# Tuning a nanobody against Haloarcula marismortui CitE1

The target is L-malyl-CoA/beta-methylmalyl-CoA lyase (citE1) from Haloarcula marismortui. The site combines helices and loops near its N-terminus with a strand edge and neighbouring loops and helices later in the chain.

Target sequence: MTRLCRTFQTAPAAIPNDNSAKFLVSGLTSKGFQAPDWLVPDIEDGTAPSMKDEAVDNIIEHIPDHADDFAGDILPRVEWAYDDANARERGIEQVTRLAEAVGEELDGFVFPKVGRLDDVRDAAGVIADAERDAGLPEGTLEMAIILETAPGRSDLREICQYATDSRLSGLVFGPVDYTAELGGRTLDGERPRWDGLLEALSNETSAADIVAIGGPFDQLFHERAGVTYYNAEGYADQVAYEATIGIDGSWSLHPKQTEQANRIHMPTVEEMERDLHKIESFNEAKREGTGAVVVDGQMVDEATYKNFANTVKTVRAIDETHPAQTEAYYDDDLLARARDVELIFG

Starting nanobody (VHH): QVQLVESGGGMVQPGGSLRLSCAASGFTFSSYEMSWVRRAPGKGPEWVSTISSSGGSTSYADSVKGRFTISRDNAKNTLYLQMNSLKPEDTALYYCARGFTIYYRGTYRYGMDVWGQGTQVTVSS

The two are predicted to dock like this:
């Protein structure tokens, strides 16, 4: 089954506020379409340097209170950098503390600023050591990485191939740090376009059967005539583009972005109707012993059937995790067909 | 469905008073900061006032300080604007707006994402 990650929502694990865990708790308690598939309590760039220890403390305090009611997965982003021994040391301590205290409630970790394959192996080793020290079964905690360094980009294929037999389950694009490392810049309001990188990411992760996640959208608001308002259309455009090129999920900075990305990544009612009709028609013909099947003027064979089955598998994965979302999005009859149809070829 | 519905507008003479209400539905009202924004004829929008989610903190545009009071009743999901000592310059379409805050890259960012249809306030002799 494909790993579900329509949304990768980072939430600062500590902020300068009387309630420093405010956004962490908001992420853990979001409902409906604001509930992310992956919640990422952020110790790294989302938390000020002076508050890193408080961020870890907040995760340890609040995850147990909410994990049973949180339907998605929880993967803290720890400190790390392929070229900074101090960041690596802090990251090791953070993984160790979190696995010990709340490892049974976590699903894994996110490592930023990874380098070549050897650095990715080192990060996976940190998780493995923490599992042993915490008494967790090997492989309990998965790993996602942020592709945001030149060395990481250079080893993209090798890193994805490594995922086949490892805890690595997803790659996330980090455009801000990537641009900075390459010496890129914004000129006259034009931000770098990384379409080629996103296409390569989609290709190599698909070849390895792991998830690809796009980078954050930080043009958060428009300002017009002294009034600041949410840039809903800008985010929707980025998410739609990511979906069209086969990126599995989108980075979210807030439950409002999560709601948009979750909805955009839903198979549409039209796609569901079309693909269910083709599956149902093929299944009927197969039971009657017919070899080739033509549905609505299209030849359906095992390969094309699998494309239609992917729609159903996606809906089932969402439905298993977030039945309130599928029940709100699809009418009862359509959802029942998606739940019940036999997938002869998978 | 998220909705904001303003009411309480009307015609009033200079020096008069008016109280606007905004009924909120479809979201957890007590979790959001709320604002009033107005649009005078032929002009762009002007921020009037903002109130924190708990009601404990308020802010006002200089043009309305001392005359307008923003308040909220979280049990009734309702936002209010008490407008006293009204002037012809206060004539505008008054909008209720829902806001939210993002903490990103070391800073708080605030913006508005849902608007009502507005209620007309006209101050004239």
């Amino acid at each position: 089954m494909t790993r579900l990650c329509r949304t990768f929502q980072t939430a600062p694990a500590a902020i300068p506020n009387d309630n420093s865990a405010k956004f962490l708790v908001s992420g853990l308690t979001s409902k409906g379409f604001q509930a992310p598939d992956w919640l990422v309590p952020d110790i790294e760039d989302g938390t000020a340097p002076s508050m890193k220890d408080e961020a870890v403390d907040n995760i340890i305090e609040h995850i147990p209170d909410h994990a049973d009611d949180f339907a998605g997965d929880i993967l803290p982003r720890v400190e790390w950098a392929y070229d900074d021994a101090n960041a690596r040391e802090r990251g090791i301590e953070q993984v160790t503390r979190l696995a010990e205290a709340v490892g049974e409630e976590l699903d894994g970790f996110v490592f930023p600023k990874v380098g070549r394959l050897d650095d990715v192996r080192d990060a996976a080793g940190v998780i493995a050591d923490a599992e042993r020290d915490a008494g967790l079964p090997e492989g309990t905690l998965e790993m996602a990485i942020i592709l945001e360094t030149a060395p990481g980009r250079s080893d993209l294929r090798e890193i994805c191939q490594y995922a086949t037999d490892s805890r690595l389950s997803g790659l996330v694009f980090g455009p801000v740090d990537y641009t900075a490392e390459l010496g890129g810049r914004t000129l006259d309001g034009e931000r770098p376009r990384w379409d080629g990188l996103l296409e390569a990411l989609s290709n190599e992760t698909s070849a390895a059967d792991i998830v690809a996640i796009g980078g954050p959208f930080d043009q958060l608001f428009h300002e017009r005539a002294g009034v600041t308002y949410y840039n809903a259309e800008g985010y929707a455009d980025q998410v739609a583009y990511e979906a069209t090129i086969g990126i599995d999920g989108s980075w979210s900075l807030h439950p409002k972005q999560t709601e948009q990305a979750n909805r955009i990544h839903m198979p549409t009612v039209e796609e569901m109707e079309r693909d269910l009709h083709k599956i149902e028609s093929f299944n009927e013909a197969k039971r009657e012993g017919t070899g080739a099947v033509v549905v609505d003027g299209q030849m359906v064979d095992e390969a094309t059937y699998k494309n239609f089955a992917n729609t159903v598998k996606t809906v089932r994965a969402i439905d298993e995790t977030h039945p309130a979302q599928t029940e709100a999005y699809y009418d009862d009859d359509l959802l029942a067909r998606a739940r019940d149809v036999e997938l002869i070829f998978g | 469905q998220v909705q904001l519905v303003e009411s309480g507008g009307g015609m009033v003479q200079p020096g008069g008073s008016l109280r606007l209400s905004c009924a909120a539905s479809g979201f957890t009202f007590s979790s959001y900061e709320m604002s009033w924004v107005r649009r005078a004829p032929g002009k762009g929008p002007e921020w009037v006032s903002t109130i924190s989610s708990s009601g404990g903190s308020t802010s006002y545009a200089d043009s309305v300080k001392g005359r307008f009071t923003i308040s909220r009743d979280n049990a009734k999901n309702t936002l209010y604007l008490q407008m006293n000592s009204l002037k012809p310059e206060d004539t505008a379409l008054y909008y209720c707006a829902r806001g939210f805050t993002i903490y990103y890259r070391g800073t708080y960012r605030y913006g508005m994402d849902v608007w009502g249809q507005g209620t007309q306030v006209t101050v004239s002799s």

All structures here are computer models, and binding effects are predicted from them, not measured. Numbering is sequential along each chain and follows no antibody scheme. Target residues are labelled as such; all others are the binder's.

Initially, CDR3 makes most of the contacts, helped by framework V37 and W115. Each trial edits the parent, meaning the best design so far.

## Trial 1

S31→Y, T50→Y and I102→V leave predicted binding about the same. In CDR1, Y31 gains a hydrogen bond to target T29, while position 50 in CDR2 has no steady contact before or after. In CDR3, valine packs against target L220 and H254 as isoleucine does, so the extra carbon looks dispensable. The starting design remains the parent.

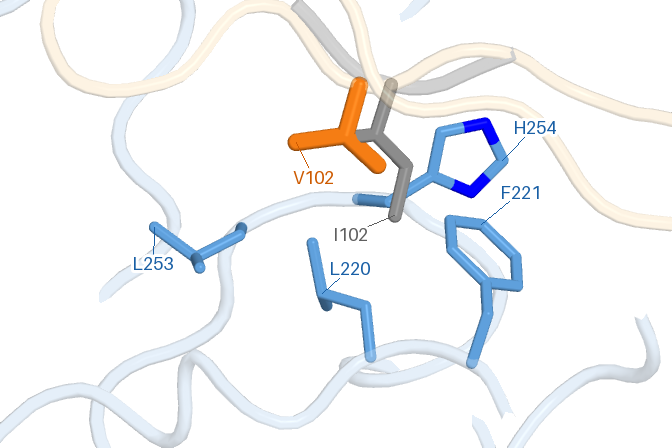
I102→V, with the old side chain gray, the new one orange, and target L220, F221, L253 and H254 blue. These views use one predicted model apiece and draw its polar contacts as dashes; only those that persist from model to model count as bonds in the text.

## Trial 2

With I102→V, R105→L and Y110→W, all in CDR3, the predicted binding is probably weaker. Leucine loses the contact R105 makes with target V176, and position 110 only grazes target F221 and T228 with either ring. Leucine may be too short at 105, though that edit is not isolated. None of the three is kept.

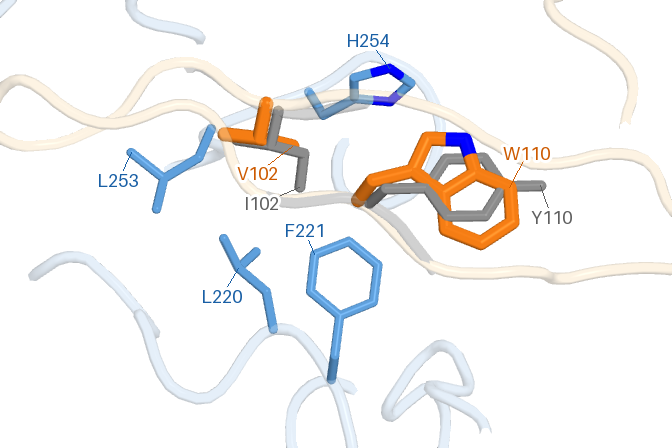
I102→V and Y110→W, with target L220, F221, L253 and H254.

## Trial 3

T50→Y, I102→V and R109→L give a design predicted to bind more tightly. Y50 still has no steady partner, V102 keeps target L220 and H254, and leucine at CDR3 position 109 lies against target F221 as arginine did. The one new contact is a hydrogen bond from unedited Y104 to target D218, so the loop may settle differently. All three edits carry forward.

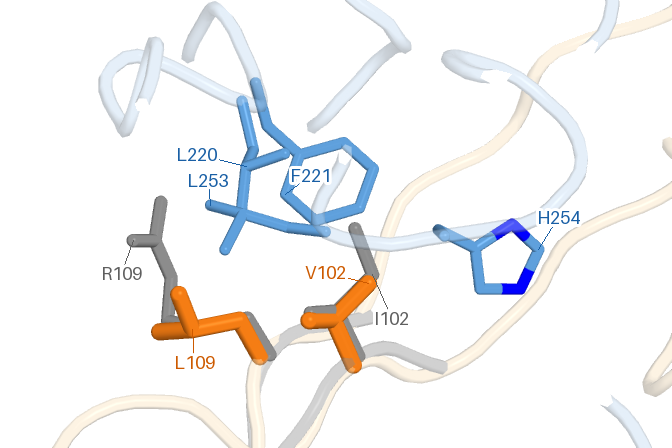
I102→V and R109→L, with target L220, F221, L253 and H254.

## Trial 4

S59→Y and the reversion L109→R make no clear difference to predicted binding. Neither residue at CDR2 position 59 engages the target steadily. R109 retains target F221, while Y104 loses its new hydrogen bond, suggesting that neither this bond nor leucine alone explains the previous gain. The parent stays.

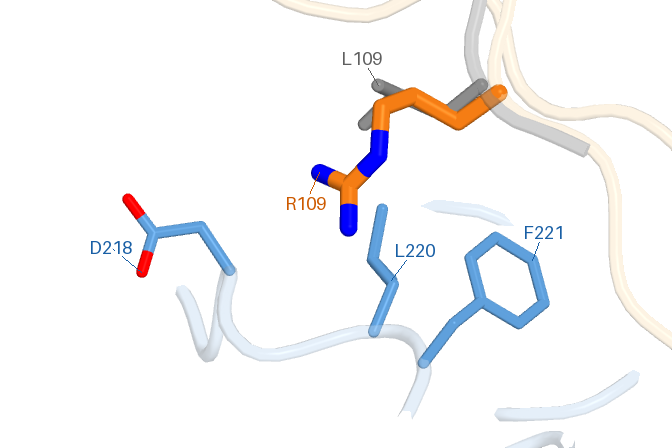
L109→R beside target D218, L220 and F221.

## Trial 5

The combination of S53→E, V102→W and L109→R is expected to be a far weaker binder. In CDR2, E53 gains a hydrogen bond to target N17 and a salt bridge to target K22. However, W102 trades target H254 for target F23 and F221, position 109 loses its contact, and F100 comes away from target Y230 and K256. The bulky indole plausibly pushes CDR3 out of place. The edits are dropped.

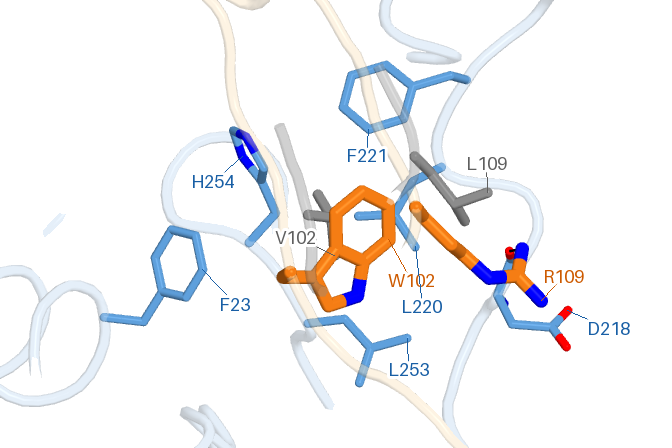
V102→W and L109→R among target F23, D218, L220, F221, L253 and H254.

## Trial 6

After S53→H and L109→R, expected binding is essentially unchanged. Histidine, like serine, finds no steady partner. Arginine again preserves packing with target F221 while the hydrogen bond from Y104 to target D218 disappears. The parent is retained.

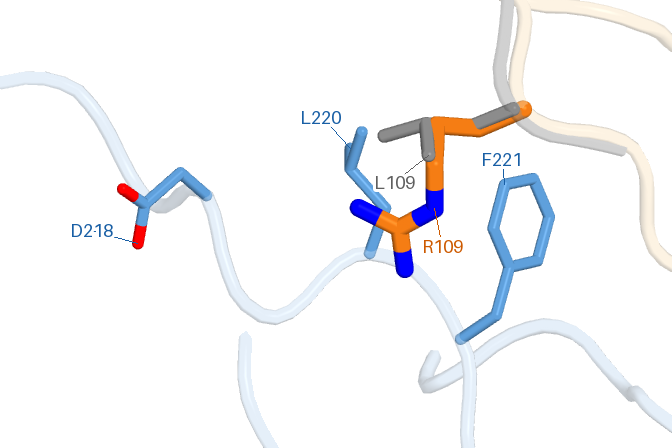
L109→R with target D218, L220 and F221.

## Trial 7

F100→N, Y103→L and D113→W, all in CDR3, yield a design predicted to bind far more weakly. In the parent, F100 sits among target F221, Y230, H254 and K256; Y103 covers target P12, I15, P16 and F23; and D113 forms a salt bridge with target K256.

The variant cannot be placed reliably, so its contacts are unknown. Removing two well-packed rings and a charge pair likely strips the core of the interface, but the blame cannot be divided among the edits. All are discarded.

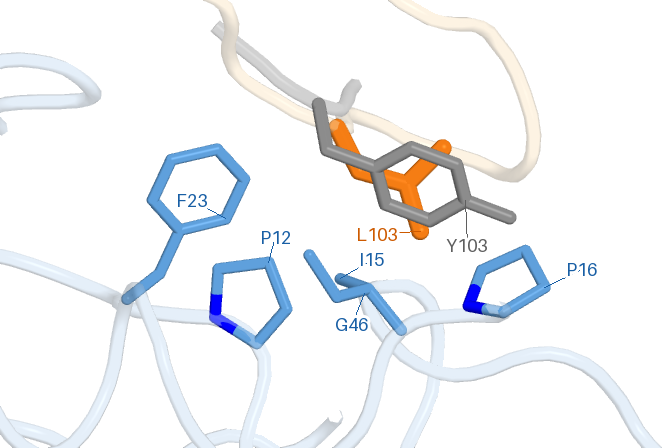
Y103→L with target P12, I15, P16, F23 and G46.

## Trial 8

With S53→Y, L109→R and V114→S, the nanobody is expected to be a slightly stronger binder. Tyrosine spans a gap that serine does not, hydrogen bonding to target N17 and leaning on target K22. R109 keeps target F221 and adds a hydrogen bond to the backbone of target D218. In CDR3, S114 just brushes target K256, where valine had no steady contact.

Elsewhere, F100 picks up target L220 and Q257, while V102 loses target L220. Since L109→R brought no gain in earlier combinations, Y53 is a plausible but unproven contributor. This becomes the parent.

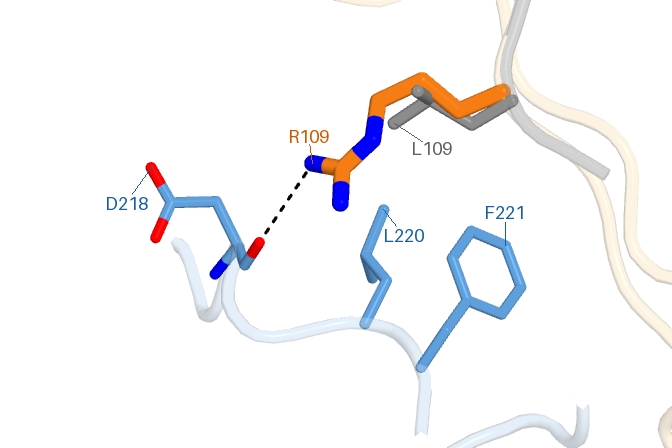
L109→R near target D218, L220 and F221.

## Trial 9

S31→R, P45→R and R105→K are together predicted to tighten binding slightly. R31 keeps a backbone hydrogen bond to target K22 and reaches target T29 with another. Framework position 45 swaps packing against target A225 and V227 for packing and a hydrogen bond with target Y229. K105 holds target V176 as arginine did.

The reach of the two new arginines may outweigh a lost salt bridge between E33 and target K22. All three edits are kept.

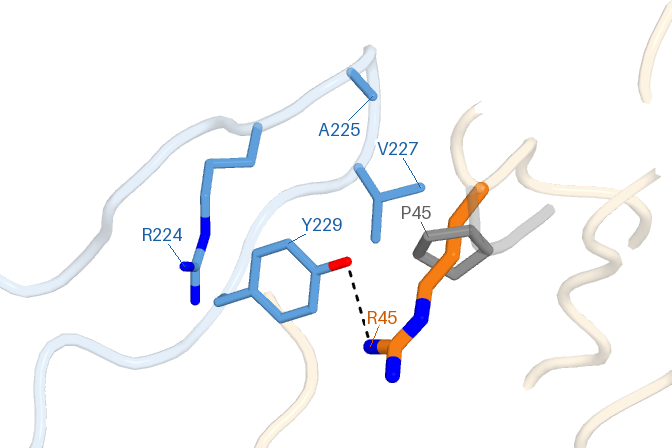
P45→R with target R224, A225, V227 and Y229.

## Trial 10

Y104→I and M112→F, both in CDR3, are expected to make a weaker binder. Y104 rests against target D218 and L253, whereas isoleucine only skims target L220 and L253. F112 preserves methionine's packing with target V227 and its backbone hydrogen bonds to target T228 and Y230, although W115 shifts from target Y229 to target V227. Losing the ring at 104 seems the likelier cost. The parent stands.

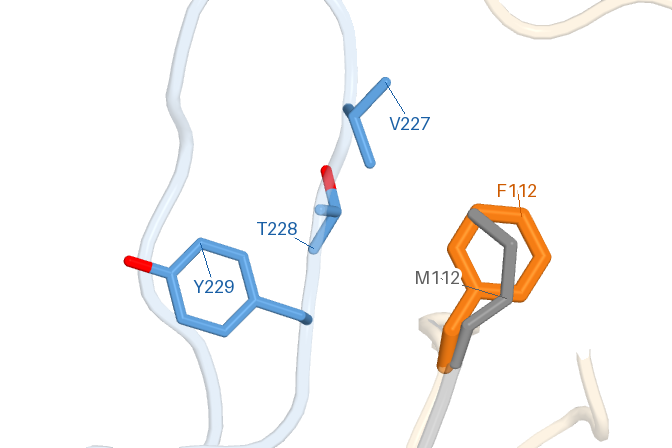
M112→F beside target V227, T228 and Y229.

## Trial 11

Y53→E, A75→V and R109→K leave predicted affinity level with the parent's. E53 replaces tyrosine's contacts with a salt bridge to target K22, possibly an even trade. Framework position 75 makes no steady contact either way. K109 keeps target F221 but loses the bond to the backbone of target D218. Nothing carries forward.

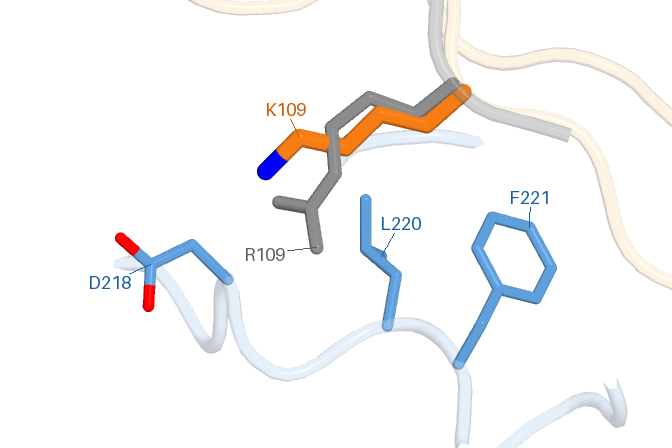
R109→K with target D218, L220 and F221.

## Trial 12

With the single CDR1 edit Y32→W, the design is predicted to bind more weakly. Tyrosine lightly touches target Q34, H254 and P255, while tryptophan packs against target H254 and K256. Although R31 and E33 gain contacts, R31 loses its bond to target K22, Y53 its bond to target N17, and F100 its contact with target L220.

The larger ring may crowd the patch that F100 occupies, but the contacts alone do not settle the cause. Y32 stays.

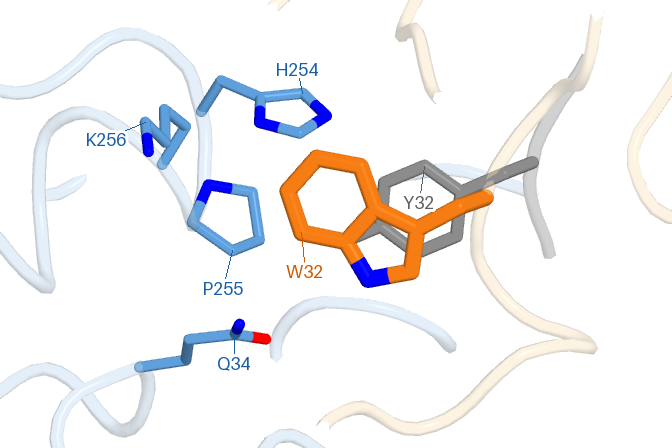
Y32→W with target Q34, H254, P255 and K256.

## Trial 13

N84→D, K105→R and S114→V produce no appreciable change in expected binding. Framework position 84 and CDR3 position 114 lack steady contacts in both designs. R105 keeps target V176 and adds a salt bridge to target D45 without evident benefit, so either long basic residue seems to serve. The parent is unchanged.

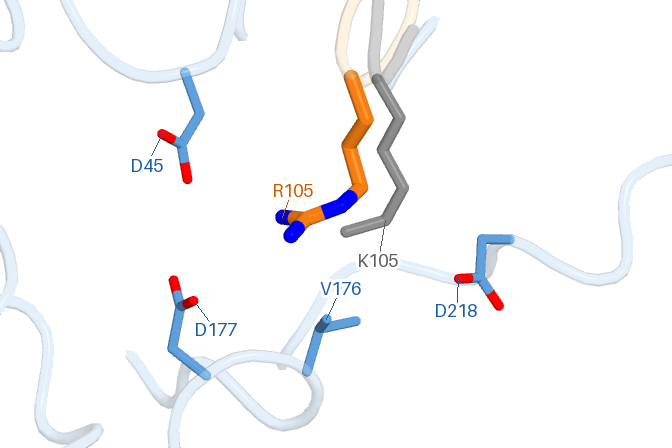
K105→R with target D45, V176, D177 and D218.

## Trial 14

The design with R109→K and S114→V is predicted to bind about as tightly as the parent. Lysine retains target F221 without arginine's hydrogen bond, and position 114 remains unengaged. The three contacts lost in trial 12 vanish here too, so their loss alone is unlikely to explain that setback. These edits are not adopted.

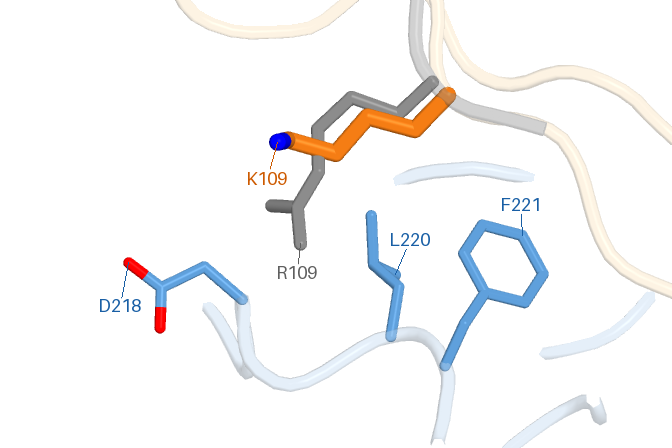
R109→K beside target D218, L220 and F221.

## The final design and what the target wants

The best design comes from trial 9 and carries S31→R, P45→R, T50→Y, S53→Y, I102→V, R105→K and V114→S. It is predicted to bind far more tightly than the starting nanobody, with a confidently modelled interface.

Final sequence: QVQLVESGGGMVQPGGSLRLSCAASGFTFSRYEMSWVRRAPGKGREWVSYISYSGGSTSYADSVKGRFTISRDNAKNTLYLQMNSLKPEDTALYYCARGFTVYYKGTYRYGMDSWGQGTQVTVSS

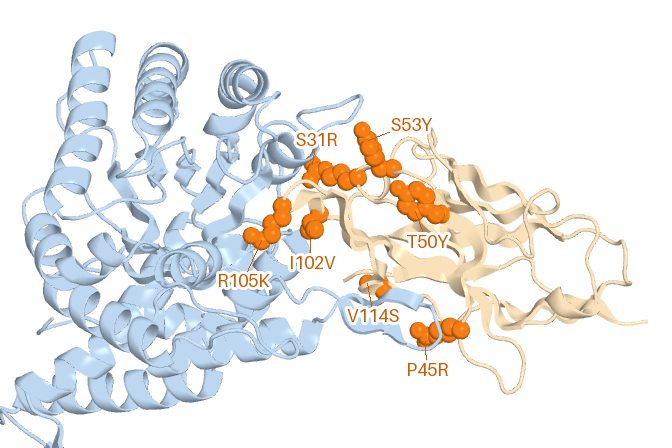
The final complex, with the target pale blue, the binder pale orange and side chains that differ from the start as orange spheres.

The predictions favor an aromatic CDR3 core: F100 against target F221, Y230 and H254, Y103 and Y108 over target I15 and P16, and Y104 against target D218 and L253. The backbone of M112 pairs with the target strand at T228 and Y230, while R45 and W115 engage target Y229.

Around that core, they favor a compact aliphatic residue at 102, probably lysine or arginine at 105, and a side chain at 109 with enough hydrocarbon to lie against target F221. Long polar side chains suit the rim, with arginine at 31 and tyrosine or glutamate at 53, though an extra hydrogen bond or salt bridge often brings no predicted gain.

They disfavor tryptophan at 32. On the evidence of combined edits, they also disfavor tryptophan at 102 or 113 and the removal of rings at 100, 103 and 104.